# Designing a minibinder for Hda

The target is the DnaA regulatory inactivator Hda from the Klebsiella/Raoultella group.

Target sequence: MGYVPLDKRTWFVPEVLEGMEQLSLVCIDNIECAAGDEPWEMAIFNLYNRILESGKTRLLITGDSPPRQLNLGLADLASRLDWGQIYKLQPLSDEDKLQALQLRARLRGFEMPEDVCRFLLKRLDREMRSLFMTLDQLDRASITAQRKLTIPFVKEILKL

Starting binder: QEFLLSIFYSSLIIIIDPKGRNPFNKEKKKKKKKKYIEVKSNKEAIKVVREIIKEAKREERRRQ

Predicted complex (target, then binder):
Amino acid sequence: MGYVPLDKRTWFVPEVLEGMEQLSLVCIDNIECAAGDEPWEMAIFNLYNRILESGKTRLLITGDSPPRQLNLGLADLASRLDWGQIYKLQPLSDEDKLQALQLRARLRGFEMPEDVCRFLLKRLDREMRSLFMTLDQLDRASITAQRKLTIPFVKEILKL
Amino acid sequence: QEFLLSIFYSSLIIIIDPKGRNPFNKEKKKKKKKKYIEVKSNKEAIKVVREIIKEAKREERRRQ
């Protein structure tokens, strides 16, 4: 399985995509981040074509807009993405956001108490990326202080 | 599991499956049909992605 987080694309080079058409699954995350980045757009377009020729690989791509609205500099890439099966997601519910926070915590190796998660969602009213950054901060503070994540502790750390 | 989290940021998932891409999978007279599929809930989209990931892991284990 290959994973390509395009929001972090400056951490590697587009050539990392070479050979990924030999994998069973490639996931490209945040395709909008590559818009206007010609080397990355070209690399993704070439990977798409190699996947079509090899026939071995499923390609999953996430984005914030339909392919024609992404302002991709390479029109051929936008056309190819339009050929895929496109699933339009619902706006996040509060329960979806709760699930996302708890999943993020488990991936970091801890459980976030539900009451803390709901407190953060209610008090901060922020985008999920900001909430994930806050969760990372709380995890580090909890480890450093060797204290459980409770609402009073969270208020102390976030100066609420 | 990082990819599953990104679904919560995302408005779209695009799936390209060469095995499912048969030139005759769709009726030519039906090429105008809806391009986008709205899921009933994001849980449905996550479930589909989890199954794809499980299948990919199973395929890779067989090759060992």

Every structure and binding effect described here is computed, not measured.

## The helices and the paired strand

How would K19V/E59I alter the binder's engagement with the target?

Result: Predicted engagement is about the same, so the starting binder remains the baseline. Position 19, in a loop, only grazes target G55 either way. In helix 2, I59 trades a hydrogen bond to target S24 for packing, while binder A56 and E60 gain hydrogen bonds to that serine, perhaps compensating.

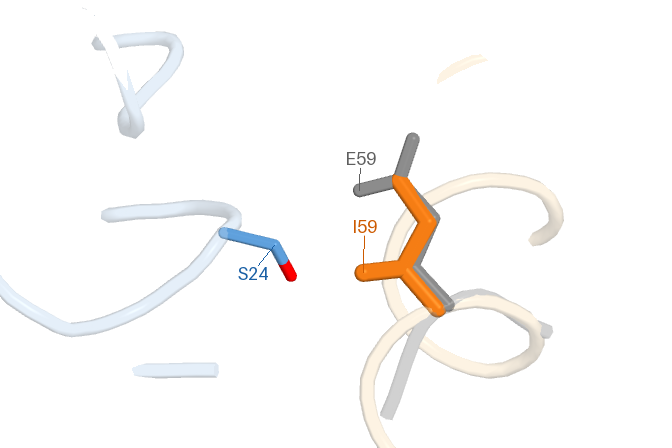
E59I beside target S24, with the old side chain gray, the new one orange and the target blue. Each close-up shows one of several predicted models, with close polar atoms joined by dashes; some don't hold up in repeat predictions, and the text doesn't count them.

Before I order F3V/N42Y, does it hurt binding?

Result: No, it is predicted to be essentially neutral, and the baseline stays. In helix 1, the smaller V3 still meets target Y3 and C27 but loses D29, L60 and T62. In helix 2, Y42 gives up a hydrogen bond to target Q90's backbone and lies against L92 and D96. Loss and gain may cancel.

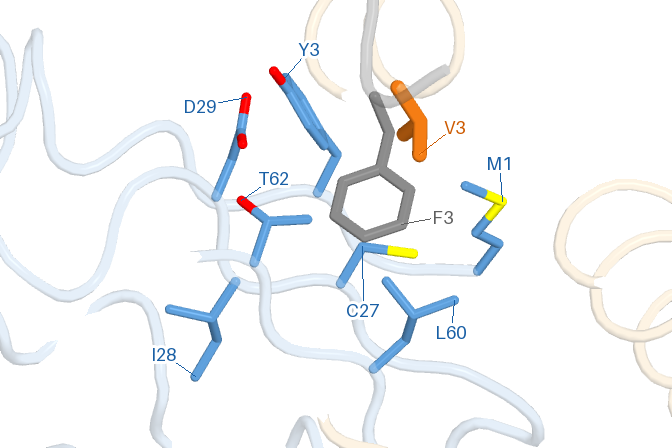
F3V among target Y3, C27, D29, L60 and T62.

Can I order Q1V/I13W without worrying about losing binding?

Result: Yes, binding is expected to hold steady; the baseline is kept. Position 1 has little target contact either way. In strand 1, bulky W13 switches its backbone pairing from target Y87 to G63 and meets D64, S65, P66, I86 and K88. The binder shifts, possibly to accommodate the ring.

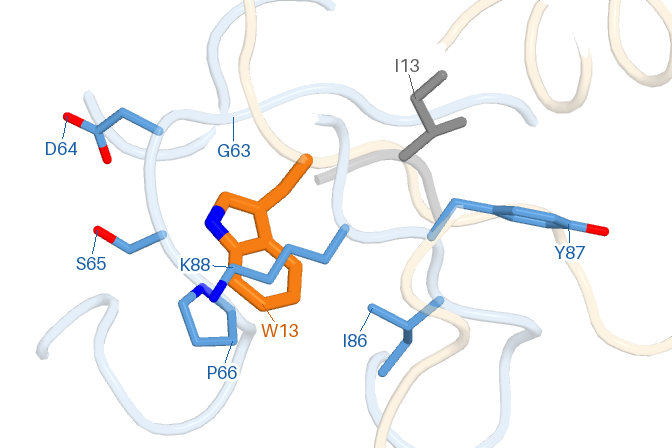
I13W near target G63, P66, I86 and Y87.

Does I15V/K43F disrupt association with the target?

Result: No, modelled association improves, and this candidate becomes the baseline. V15 preserves the strand's contacts with target L60, Q85 and Y87. Where K43 in helix 2 only brushes target Q99, F43 rests against D96, Q99 and A100. The ring's added packing is a plausible cause, though neither change is tested alone.

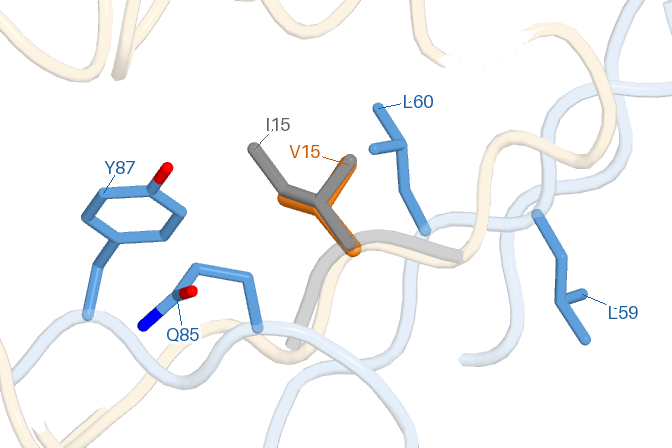
I15V beside target L60, Q85 and Y87.

Which direction does affinity move with L12H/F43I?

Result: Downward, by prediction, so the baseline stands. H12 keeps the backbone bond to target G63 but puts a polar ring against P66 and I86. I43 reaches only target Q99, losing D96 and A100. Either difference could weaken the fit.

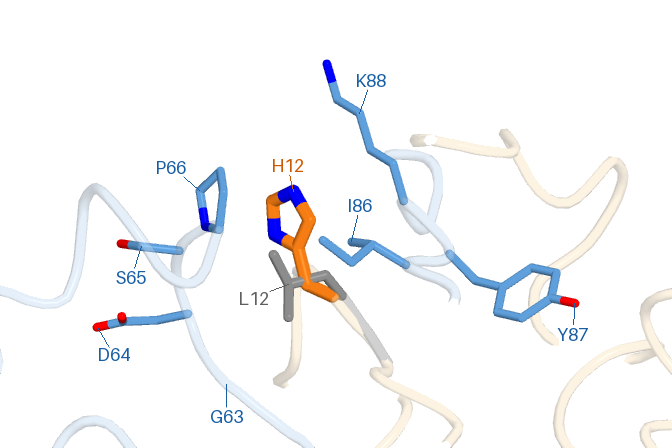
L12H near target G63, P66, I86 and K88.

## The binder's ends

If we swap in E2P, does the binder hold on any differently?

Result: Yes, it is predicted to hold better, and E2P joins the baseline. Both side chains touch target Y3, so that contact does not explain the gain. Proline often suits the start of a helix and may steady helix 1. Elsewhere, binder S10 gains contact with target T62.

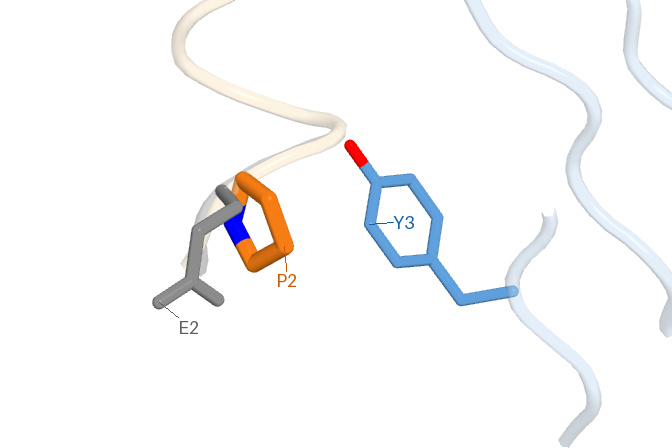
E2P beside target Y3.

How would R63Q affect engagement?

Result: Computed engagement hardly moves, and the baseline stays. Binder R63 hydrogen-bonds to the backbone of target Q22, whereas Q63 merely skims S24. This bond at the end of helix 2 appears dispensable.

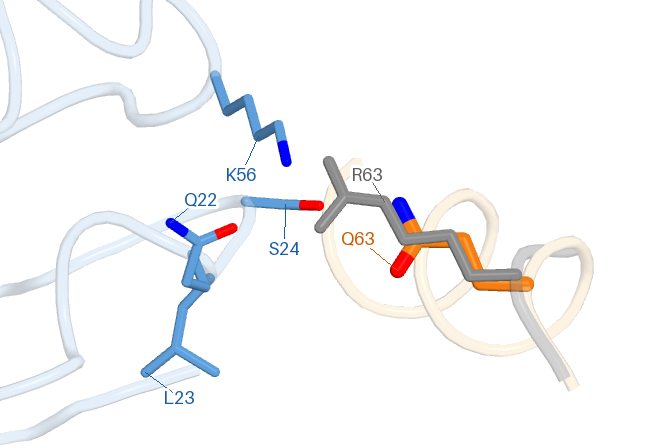
R63Q near target Q22 and S24.

## The shared sheet and its flanks

Before V15L/K35P goes on the order sheet, does it harm binding?

Result: No, the predicted effect is about neutral, and neither change is carried forward. L15 meets target L60, Q85 and Y87 just as valine does. In strand 3, P35 loses a salt bridge and hydrogen bond to target D82, suggesting these contribute little.

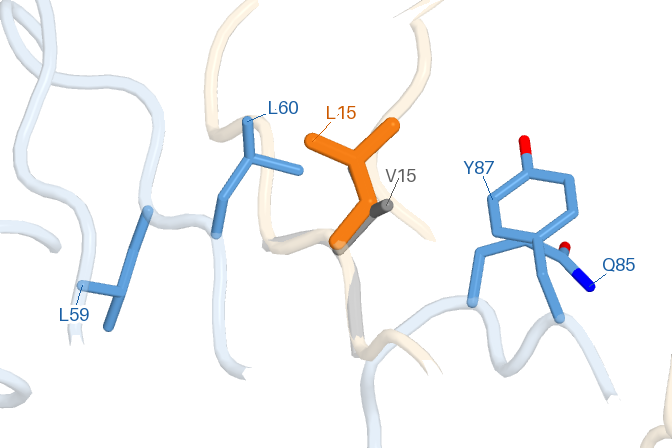
V15L beside target L60, Q85 and Y87.

Can I order L5E/S11K/L12A/V15L without sacrificing binding?

Result: Yes, binding is predicted to improve, making this candidate the baseline. In helix 1, E5 exchanges hydrophobic contact with target L107 and F132 for salt bridges to R104 and R108. K11 and A12 preserve the strand's backbone pairing, although K11 loses a hydrogen bond to target D64 and A12 sheds packing against G63, S65, P66 and I86. L15 adds packing against target Q85. Matching an acid to two arginines may help, but the four changes share the credit.

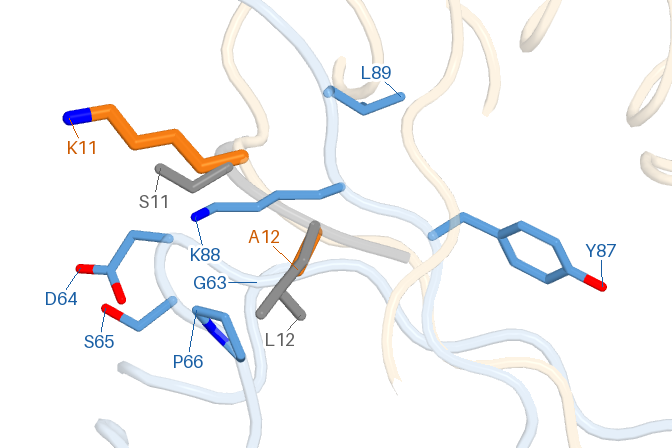
L12A and S11K near target G63, D64, P66 and L89.

Does I13V disrupt association?

Result: No, modelled association is essentially unaffected; the baseline remains. One carbon shorter, V13 loses contact with target L89 but retains the backbone bond to Y87. Strand pairing may matter more here than side-chain reach.

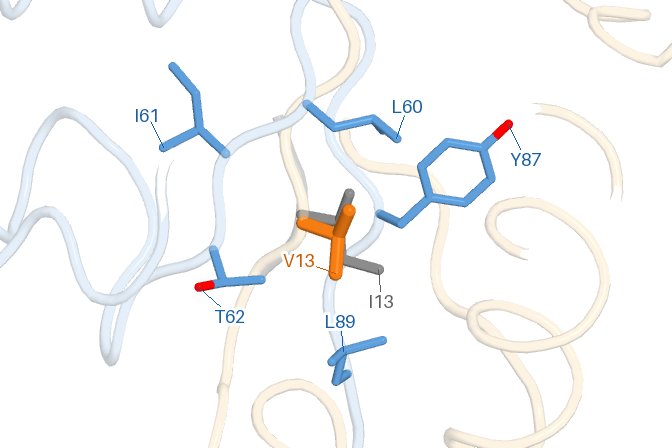
I13V beside target Y87 and L89.

Which way does affinity move with I52A/R63N?

Result: Predicted affinity falls sharply, and the candidate is dropped. In helix 2, I52 nestles against target L25, R58 and L60, which alanine scarcely reaches. N63 loses only glancing contacts. Since R63Q is tolerated, lost hydrophobic packing at binder position 52 is the likelier cause.

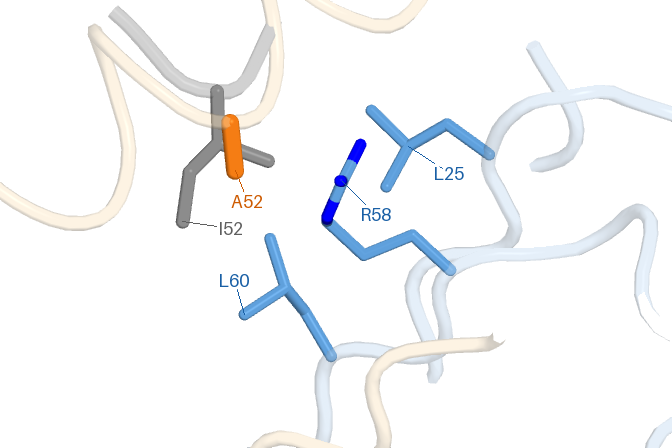
I52A facing target L25, R58 and L60.

If we swap in I7F/I14V/F43M/E55Q, does the binder's hold differ?

Result: Yes, its predicted hold loosens, so the baseline stays. F7 settles against target T62, and M43 keeps phenylalanine's partners. However, V14 loses side-chain contact with target I61 and L81, and Q55 reduces a salt bridge with target R58 to a hydrogen bond. Both losses may contribute.

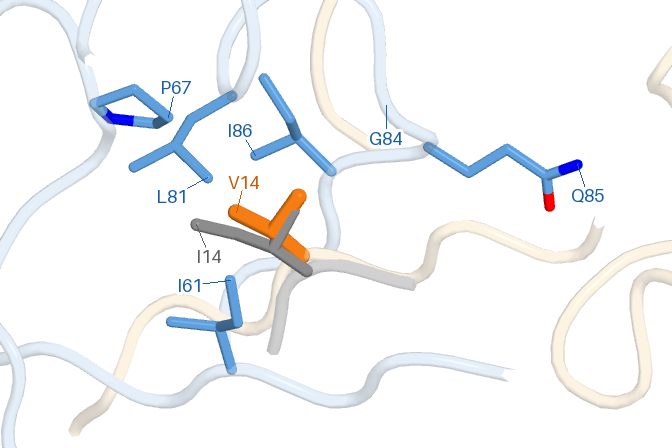
I14V among target I61, P67 and L81.

How would A12S/E60R alter engagement?

Result: It weakens computed engagement and is set aside. S12 adds a hydrogen bond to target S65's backbone. R60, in helix 2, loses glutamate's bonds to the backbone of target M1 and S24 and finds no lasting partner. Arginine cannot replace glutamate as a hydrogen-bond acceptor, which may outweigh the serine's gain.

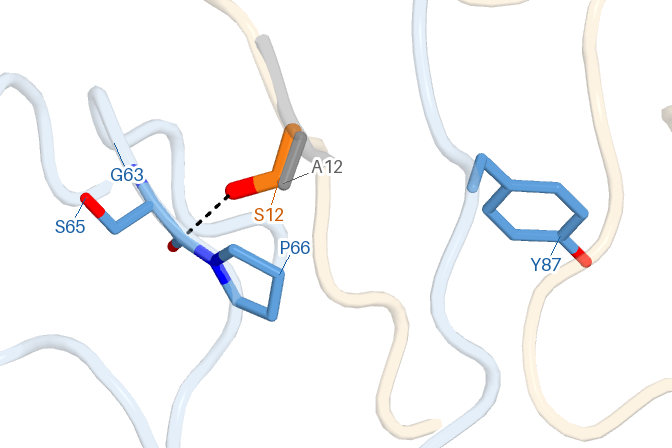
A12S near target G63 and S65.

## The target's helical face and the central strand

Before I order F8L/K32G, does it cost any binding?

Result: No, it is predicted to help and becomes the baseline. In helix 1, L8 keeps target L103 and F132, leaves L92 and A100, and gains R104. Position 32 has no lasting target contact either way. Leucine may fit this face better, or glycine may relax the binder's loop; the contacts do not settle which.

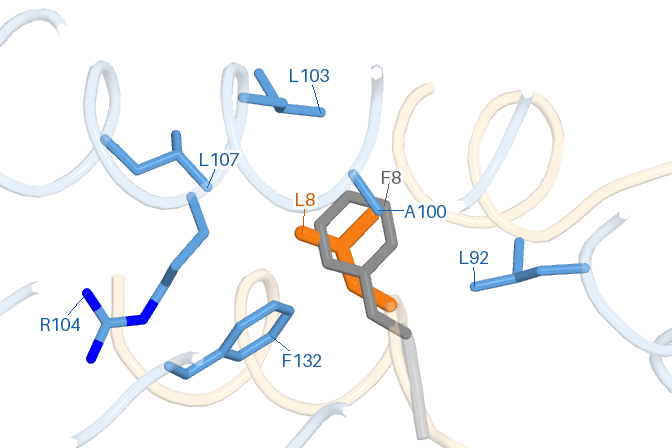
F8L among target L92, A100, L103, R104 and F132.

Can I order E5Y/I14Y without risking binding?

Result: No, binding is expected to drop, and the baseline holds. Y5 still touches target R104 and L107 but forfeits the salt bridges to R104 and R108. Y14 reaches further, adding target I31, L70, I86 and a hydrogen bond to S65's backbone. Lost charge pairing or crowding by the larger ring could offset those additions.

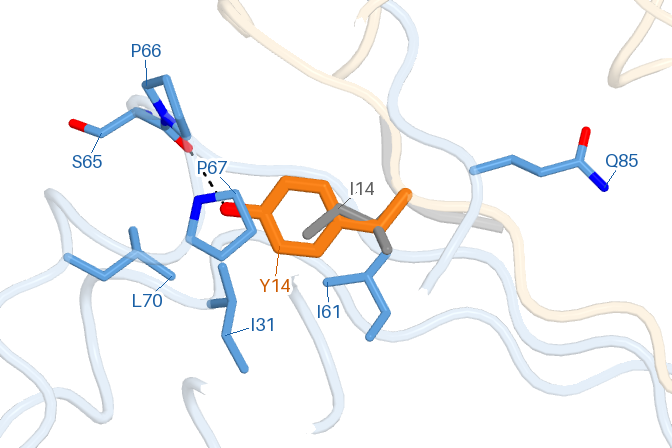
I14Y among target I31, I61, S65, P67 and L70.

Does I7A/L15K disrupt association?

Result: Yes, modelled association suffers badly, and the baseline is retained. Position 7 only grazes target T62 and L89, before and after. K15 keeps leucine's partners and adds a hydrogen bond to target Q85, but brings a charge beside L60 and Y87, near positive R58. Burying that charge is a plausible penalty, though I7A may also contribute.

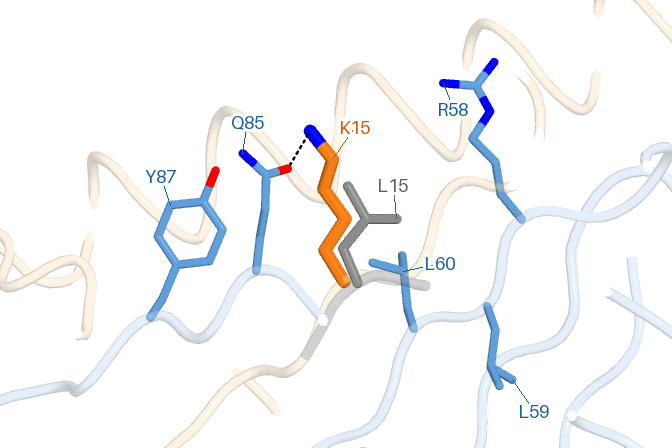
L15K near target R58, L60, Q85 and Y87.

## The whole interface

The best design carries E2P/L5E/F8L/S11K/L12A/I15L/K32G/K43F. It is predicted to bind far better than the start, with a confidently modelled interface.

Final binder: QPFLESILYSKAIILIDPKGRNPFNKEKKKKGKKKYIEVKSNFEAIKVVREIIKEAKREERRRQ

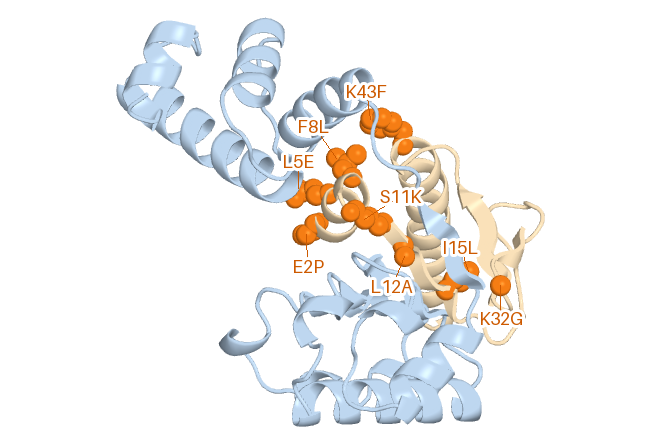
The final complex, with the target pale blue, the binder pale orange and side chains that differ from the start as orange spheres.

What does Hda want from a binder?

The predictions favor a strand at binder positions 11–16 whose backbone pairs with target L59, I61 and G63 on one side and Q85, Y87 and L89 on the other. Alanine suffices at binder position 12, and 13 tolerates different sizes. Isoleucine appears to suit 14, while 15 accepts isoleucine, valine or leucine.

In the binder's helices, they favor proline at 2, an acid at 5 facing target R104 and R108, leucine at 8 against target L103 and F132, and phenylalanine at 43 over target D96, Q99 and A100. They also favor keeping a substantial hydrophobic side chain at 52 against target L25 and L60, and the binder's glutamates at 55 and 60.

The strongest warnings come from candidates that shrink binder position 52 or put lysine at 15. Those that resize 14, replace F43 or remove the favored acids also fare worse. Apart from proline at 2, these preferences are largely inferred from changes made together.